Substitutions in an antibody Fv modelled against a polymer-forming cytoskeletal protein

Target, a polymer-forming cytoskeletal protein from a Leptospiraceae bacterium: MYESKKFTKLGKSLTISDNQITVDEDLFIDCNVNASRIEANNKTIVIGENATVTGEIHGRVVQIIGKLTGNVNADHLIQIEETAELHGDVAAPLIKLASRCRFYGQINYT

Starting Fv, VH and VL: VH: QVQLQQSGAELMKPGASVKISCKATGYDILLSYMEWVKQRPGHGLEWIGEIDPSTGETNYNEKFKGKATFTADTSSNTAYMQLSSLTSEDSAVYYCARVSKDYRLQPYYWGQGTSVTVSS VL: DIKMTQSPSSMYASLGERVTITCKASQDVDDYLSWFQQKPGKSPKTLIYRITELADGVPSRFSGSGSGQDYSLTISSLEYEDMGIYYCLQSYSTHSTFGSGTKLEIK

Predicted structure:
């Protein structure tokens, strides 16, 4: 019997443009994505180290390791890792920035 | 550095319940799954299940449904497992383990283990 | 569940010998494959994650390889401190599964 993956991964060979992406599970993005909106309903979005993502990001928790251009809203936590490059504003009740992250935008604690 | 500090050894009577804690330092438990593992003396490792602290969602090995209950307190960065209706079959070392959501780009980290002994 | 068939169940090897331990998964587990070492009375320690990545502080004599369903842990030159029980783990699915373990002893 074949077991499915624990979460959805968007891999390196995929490019998405002009579309909205909505999932009801944890989402790992490790490829180039150019979308208007990426939403994980009450779930975690991880922007992986091999990702260059453009779009508006919304989840319960958002972890940024790679590159993102766009605004980020999280219902609970935004974590920006030291390898990350983020161009856009962030809004969440809790926002954590690693000491050497490249963040260019405004922070709004909600 | 990621560390998982578990509560101390427990000597229990049959029929009692025990609650084991697993305090995380070096990362926020909201970013990971917390898994629980059983090891009886002379036996291998057995997966009990997991909790996603960010949602409270749990997945249990069918064998442990009704036996184990997972919770998490995100404000104290601590996960818990409660074992109910203890029998001698529950005498084991129990481990917590951290599993990242970033495509497993980080290694598994283990707690030191909690020994539970159920007297007959 | 994804079954992990680990072999051998136990083995004896000489100091300095090259040792290989294998795990076969019942399906492709991508790179969600880890190796652990456990010494008596201690918690498991992560040796390798993502098939080939050494965890911090693990000696370079340890290496991992494999793909698809077949995975191996190799110790290039066995040292006395390497005695213990070794486990593989798949974490591809929601229900993680351990191999049954390999006891490694020095003869």

The starting site combined a nonpolar patch with scattered charges. VH L30 and L31 lay against a surface formed by target Q63, H76, L77 and Q79, while VH Y103 rested on target F28. VH K101 paired with target D26, several acidic binder residues met target lysines, and VL lay along the target's N-terminal segment. Each chain is numbered sequentially, without an antibody numbering scheme. All structures and binding effects described here were predicted, not measured.

The first candidate carried VH D102N and Q106R, both in CDR-H3, and predicted binding increased. VH D102 had only grazed target F28, V46 and I65, whereas the asparagine packed against I65. VH Q106 had no lasting contact, and the arginine just brushed target F7. A neutral amide may suit these nonpolar surroundings better than a carboxylate, although the two substitutions were not separated. This candidate became the current lead.

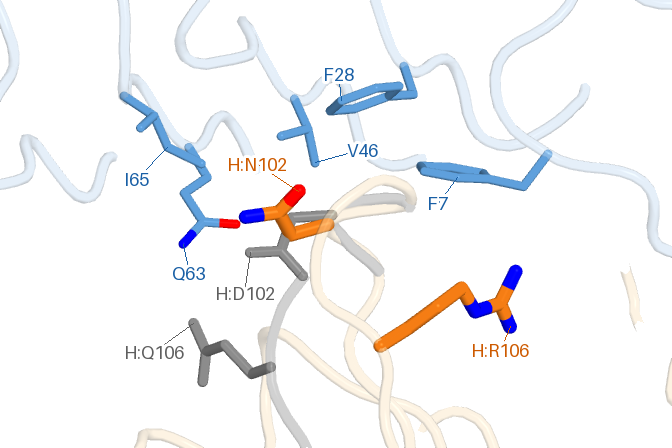
VH D102N and Q106R with target F7, F28, V46 and I65; old side chains are gray, new ones orange and target residues blue. Throughout, dashed lines are the polar contacts of just the one model drawn; a bond that most other predictions lack is treated as absent in the text.

Next came VH E57D in CDR-H2 and VL Y32E in CDR-L1, which looked like an improvement in modelled binding. The shorter acid at VH 57 preserved the salt bridge to target K43. VL Y32 had lightly touched target K5 and F7, and the glutamate made no persistent contact. An extra negative charge might complement this lysine-rich segment from a distance, but the contacts did not explain the gain. Both were kept.

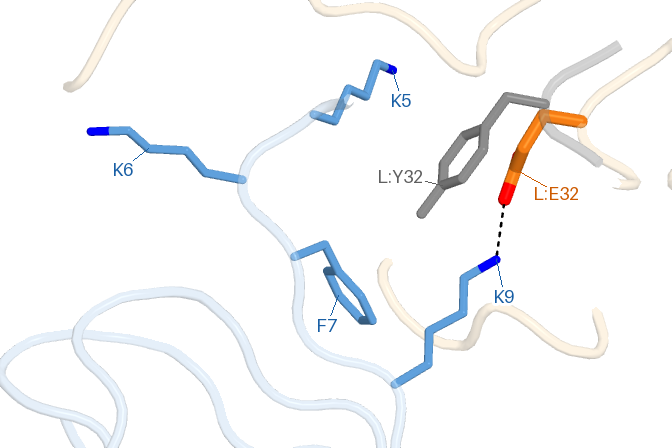
VL Y32E with target K5, K6, F7 and K9.

Introduced into the current lead, VH L31Y and E50Q were a large setback for predicted binding. VH L31, in CDR-H1, had packed against target Q63, L77 and Q79, while VH E50, in CDR-H2, had no stable contact in the lead. The candidate could not be placed reliably on the target. Tyrosine may have been too bulky for the leucine's site, though the lost charge could also have mattered.

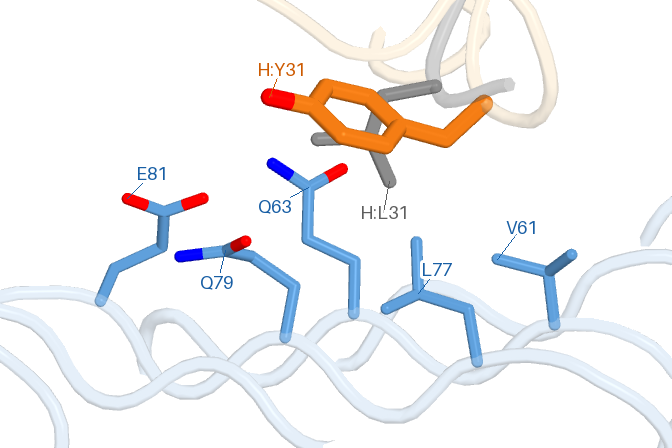
VH L31Y with target Q63, L77 and Q79.

With VH Y103S and R104E in CDR-H3, predicted affinity went sharply down, and no dependable complex emerged. In the lead, VH Y103 lay against target F7, K9 and F28, and VH R104 formed salt bridges with target D30 and E49. Serine offered little packing surface, and glutamate would face two other acids, so either could have caused the loss.

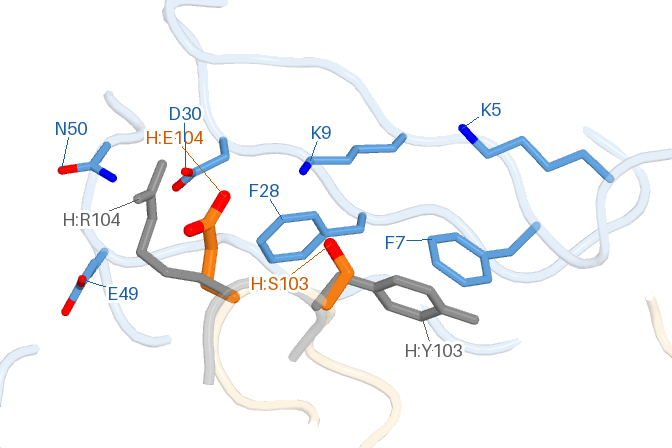
VH Y103S and R104E with target F7, K9, F28, D30 and E49.

For the binder carrying VH Y108P, association was computed to be less favorable than for the current lead. Neither residue at this CDR-H3 position held a contact with the target, and a new contact between VL T94 and target K6 did not compensate. Proline restricts the backbone and may have disturbed the base of the loop.

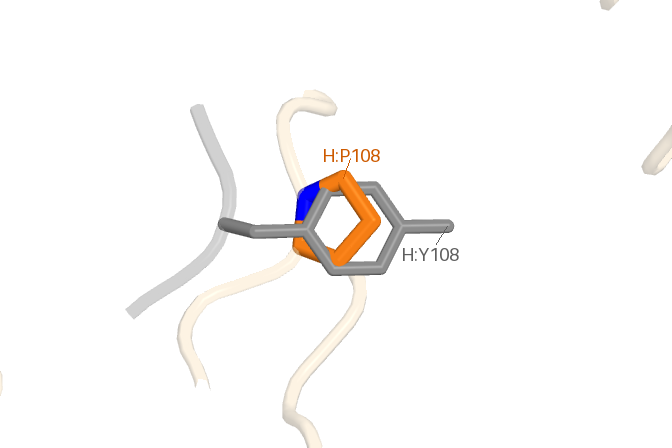
VH Y108P, with no target residue close enough to be drawn.

Combining VH D28S with R104E produced a large decrease in predicted binding. In CDR-H1, serine gave up the aspartate's salt bridge to target K96 and only skimmed that residue and target L77. VH E104 packed against target F28 but set a negative charge beside target D30, replacing the arginine's bridges to D30 and E49. Both positions lost charge complementarity, and their shares were unresolved.

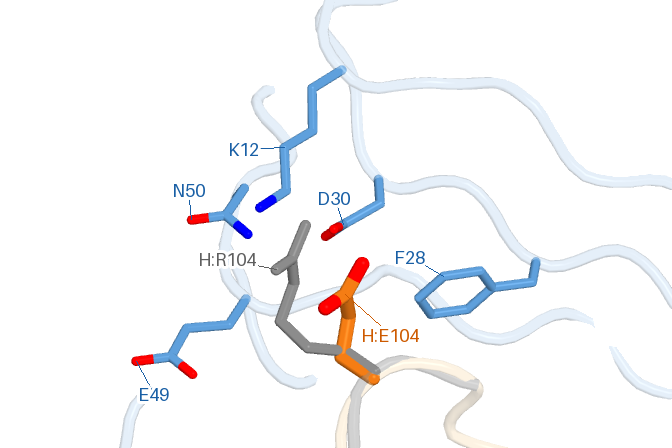
VH R104E with target F28, D30 and E49.

The VH L105N candidate looked like a step forward in predicted affinity. Neither leucine nor asparagine at this CDR-H3 position engaged the target consistently, so any benefit was presumably indirect, perhaps through loop shape or reduced exposure of nonpolar surface. The substitution was carried forward.

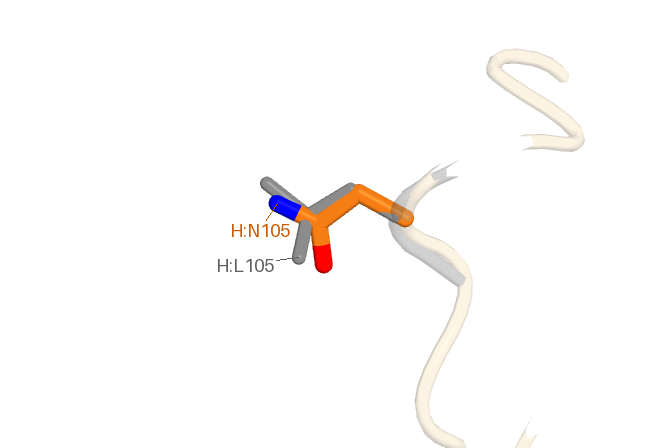
VH L105N, with no target residue near enough to show.

Placed in this new lead, VH K101L and VL D30E were a major setback for computed binding and left the binding orientation uncertain. VH K101, in CDR-H3, had packed against target D26 and T44, forming a salt bridge with the first and a hydrogen bond with the second. Leucine could supply neither polar interaction. That seemed the likelier cause, although lengthening VL D30 in CDR-L1 might also have upset its bridge to target K9.

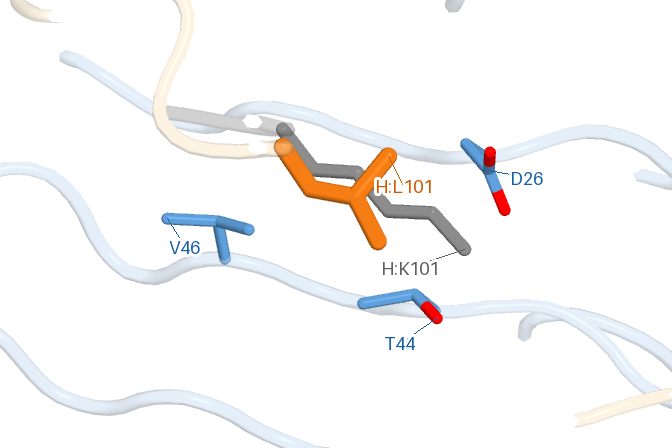
VH K101L with target D26, T44 and V46.

With VH Y33K and N102R, modelled affinity fell steeply, and the complex had no reliable geometry. VH Y33, in CDR-H1, had hydrogen-bonded to target D26, and VH N102 had packed against target I65. The lysine might have crowded the charge of VH K101 near D26, while the arginine brought bulk and charge to a largely nonpolar patch.

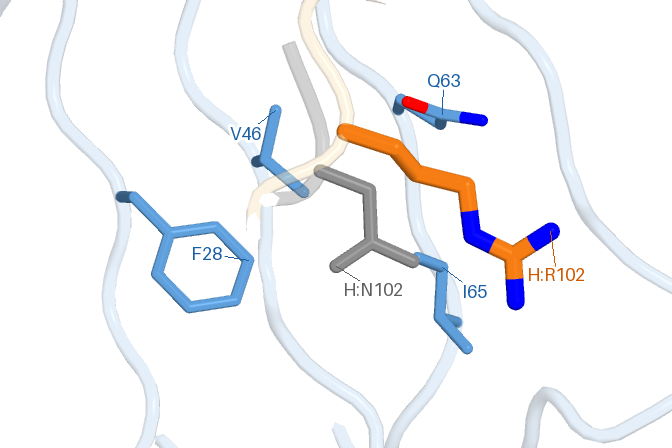
VH N102R with target F28, V46, Q63 and I65.

For the binder carrying VL S91L and S93N in CDR-L3, predicted association was favored over the current lead. VL 91 had no regular target contact before or after, and VL N93 lost the serine's faint contacts with target E3 and S4. The contacts therefore offered no explanation, though the loop's own packing may have changed. Both substitutions joined the lead.

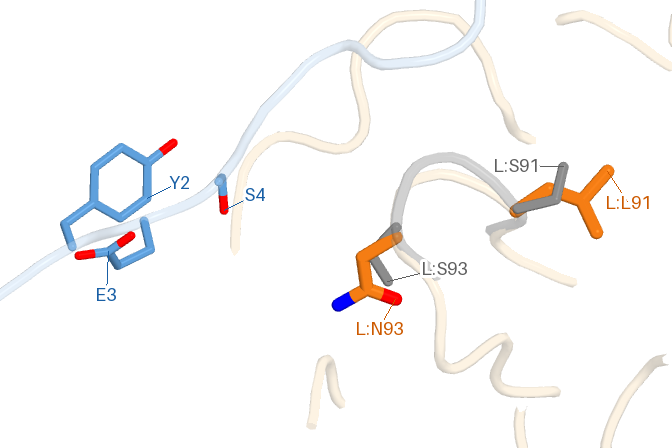
VL S91L and S93N with target Y2, E3 and S4.

VH T55E, in CDR-H2, brought a decrease in predicted binding. The threonine had sat lightly against target N42 and R60. Glutamate gained a salt bridge to target K43 but also approached the like charge of target D26. Among such mixed charges, a longer side chain apparently could not reach a partner without meeting a repulsion.

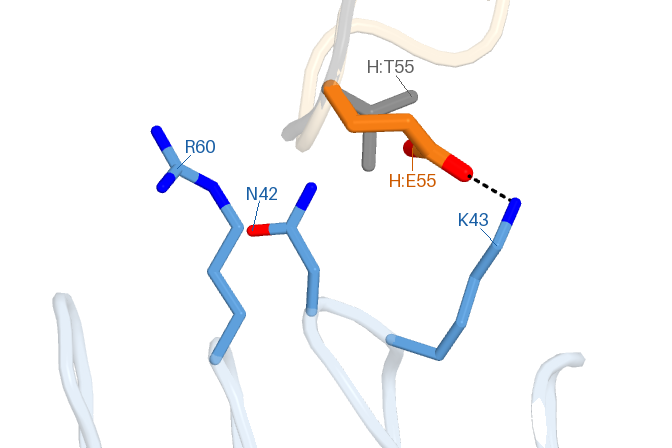
VH T55E with target N42, K43 and R60.

The candidate with VH Y33F and R104I looked about even with the lead in computed binding. Lacking the hydroxyl, VH F33 lost the hydrogen bond to target D26 and only grazed it. VH I104 lost the bridge to target D30 but packed against target F28 and E49. Neither polar contact appeared indispensable, perhaps because nonpolar packing made up the difference. The lead was unchanged.

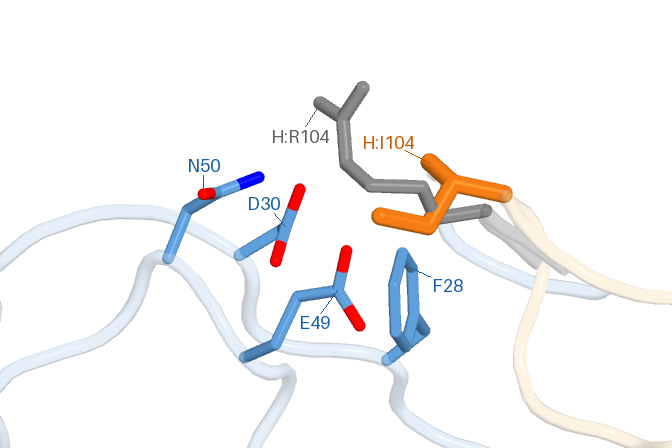
VH R104I with target F28, D30 and E49.

Introduced together, VH Y33V and D57Y were a severe setback for predicted binding. The hydrogen bond to target D26 and the salt bridge to target K43 both disappeared, neither new residue found a lasting contact, and the Fv shifted on the target. Since phenylalanine had been tolerated at VH 33, the ring may matter more than the hydroxyl, but losing the acid at VH 57 could equally have been responsible.

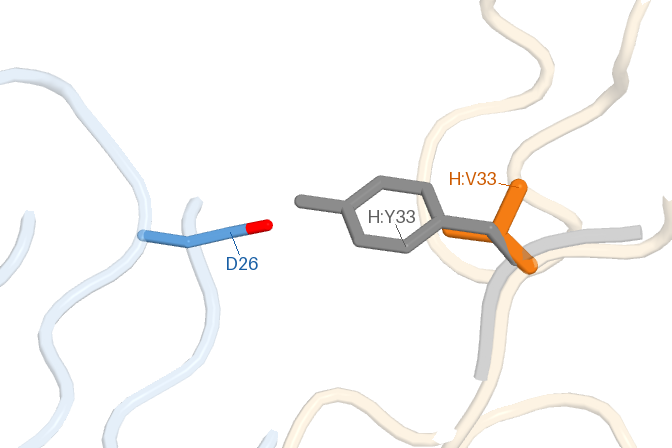
VH Y33V with target D26.

With VH L30T and T55R, predicted affinity went down. VH T30 retained the leucine's contact with target H76 but lost target L77. VH R55 bridged to target D26 and packed against target N42 and K43, yet placed its charge near that lysine, and the bridge from VH D57 to K43 was lost. This mirrored the conflict seen with glutamate, although reduced packing at VH 30 may have contributed.

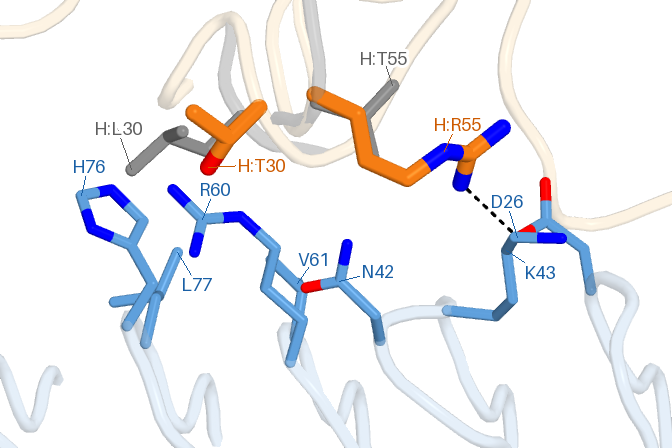
VH L30T and T55R with target D26, N42, K43, H76 and L77.

For the binder carrying VH N102D and VL E32Y, both reversions to the starting residues, modelled association was strongly disfavored relative to the lead. VH D102 packed against target F28 as well as I65, VL Y32 went from no steady contact to packing against target K5 and F7, and VH E35 gained a bridge to target K6. Added contacts thus did not ensure a better prediction. A carboxylate against nonpolar residues may have been costly, as may the loss of negative charge from VL.

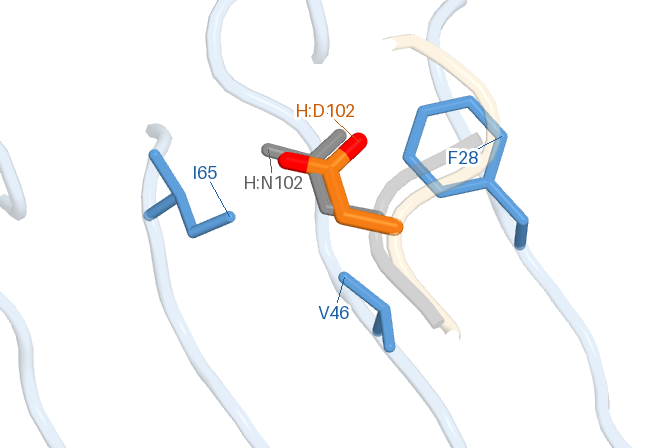
VH N102D with target F28, V46 and I65.

VH K101I with Y103F gave a large decrease in predicted binding and no trustworthy placement. Isoleucine, like leucine, could not reproduce the lysine's polar bonds to target D26 and T44. Phenylalanine retained the ring that had lain against target K9 and F28, so suspicion fell mainly on the missing lysine, although it was never replaced alone.

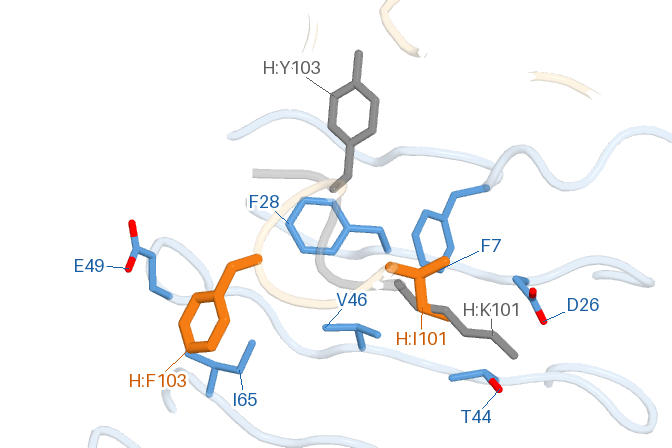
VH K101I and Y103F with target D26, F28 and T44.

The VH S54E and T55Y candidate looked like a long step backward in predicted affinity, with no well-defined complex. VH S54 had made a backbone hydrogen bond with target R60, and VH T55 had just touched target N42 and R60. Two larger side chains may have crowded this close approach of CDR-H2.

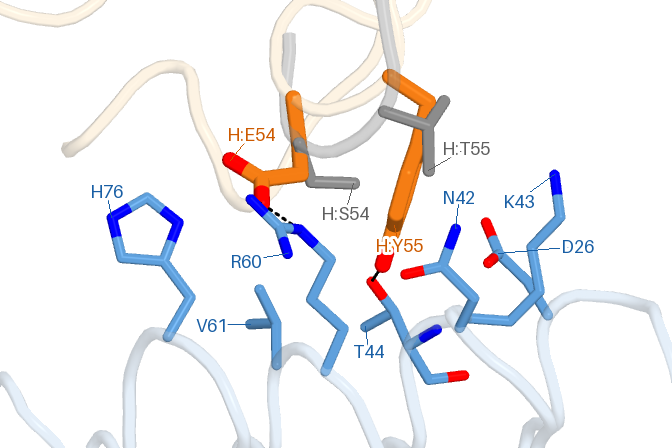
VH S54E and T55Y with target N42, K43 and R60.

The best design overall carried VH E57D, D102N, L105N and Q106R with VL Y32E, S91L and S93N. Its predicted binding was far better than that of the starting Fv, and its interface was modelled with confidence.

Final Fv: VH: QVQLQQSGAELMKPGASVKISCKATGYDILLSYMEWVKQRPGHGLEWIGEIDPSTGDTNYNEKFKGKATFTADTSSNTAYMQLSSLTSEDSAVYYCARVSKNYRNRPYYWGQGTSVTVSS VL: DIKMTQSPSSMYASLGERVTITCKASQDVDDELSWFQQKPGKSPKTLIYRITELADGVPSRFSGSGSGQDYSLTISSLEYEDMGIYYCLQLYNTHSTFGSGTKLEIK

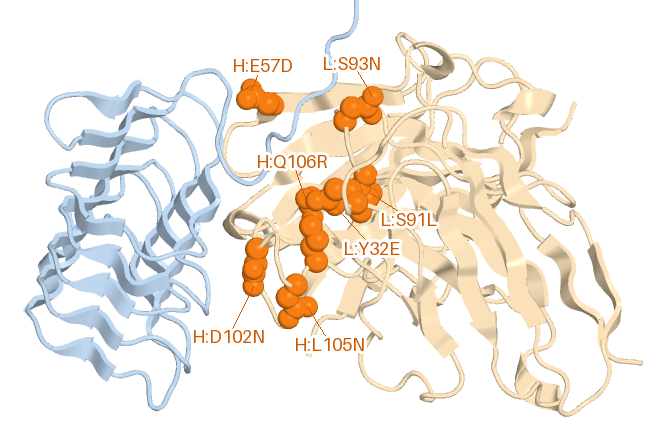
The final complex, with the target pale blue, the binder pale orange and side chains that differ from the start as orange spheres.

Taken together, the predictions favored an interface carried mainly by VH, with VL Y92 resting on target K5. They favored lysine at VH 101 for target D26 and T44, acids at VH 28 and 57 for target K96 and K43, and leucines at VH 30 and 31 for the surface around target L77. They also favored aromatic rings at VH 33 and 103, a neutral amide at VH 102 against target I65, and small residues at VH 54 and 55. Arginine at VH 104 complemented target D30, though isoleucine was tolerated. Away from direct contacts, the preferred designs had asparagine at VH 105 and glutamate at VL 32.

The predictions disfavored aliphatic residues at VH 101, charge at VH 102, an acid at VH 104, long or bulky side chains at VH 55, and proline at VH 108. Most of these preferences came from paired substitutions and remain inferences; only VH L105N, Y108P and T55E were examined alone.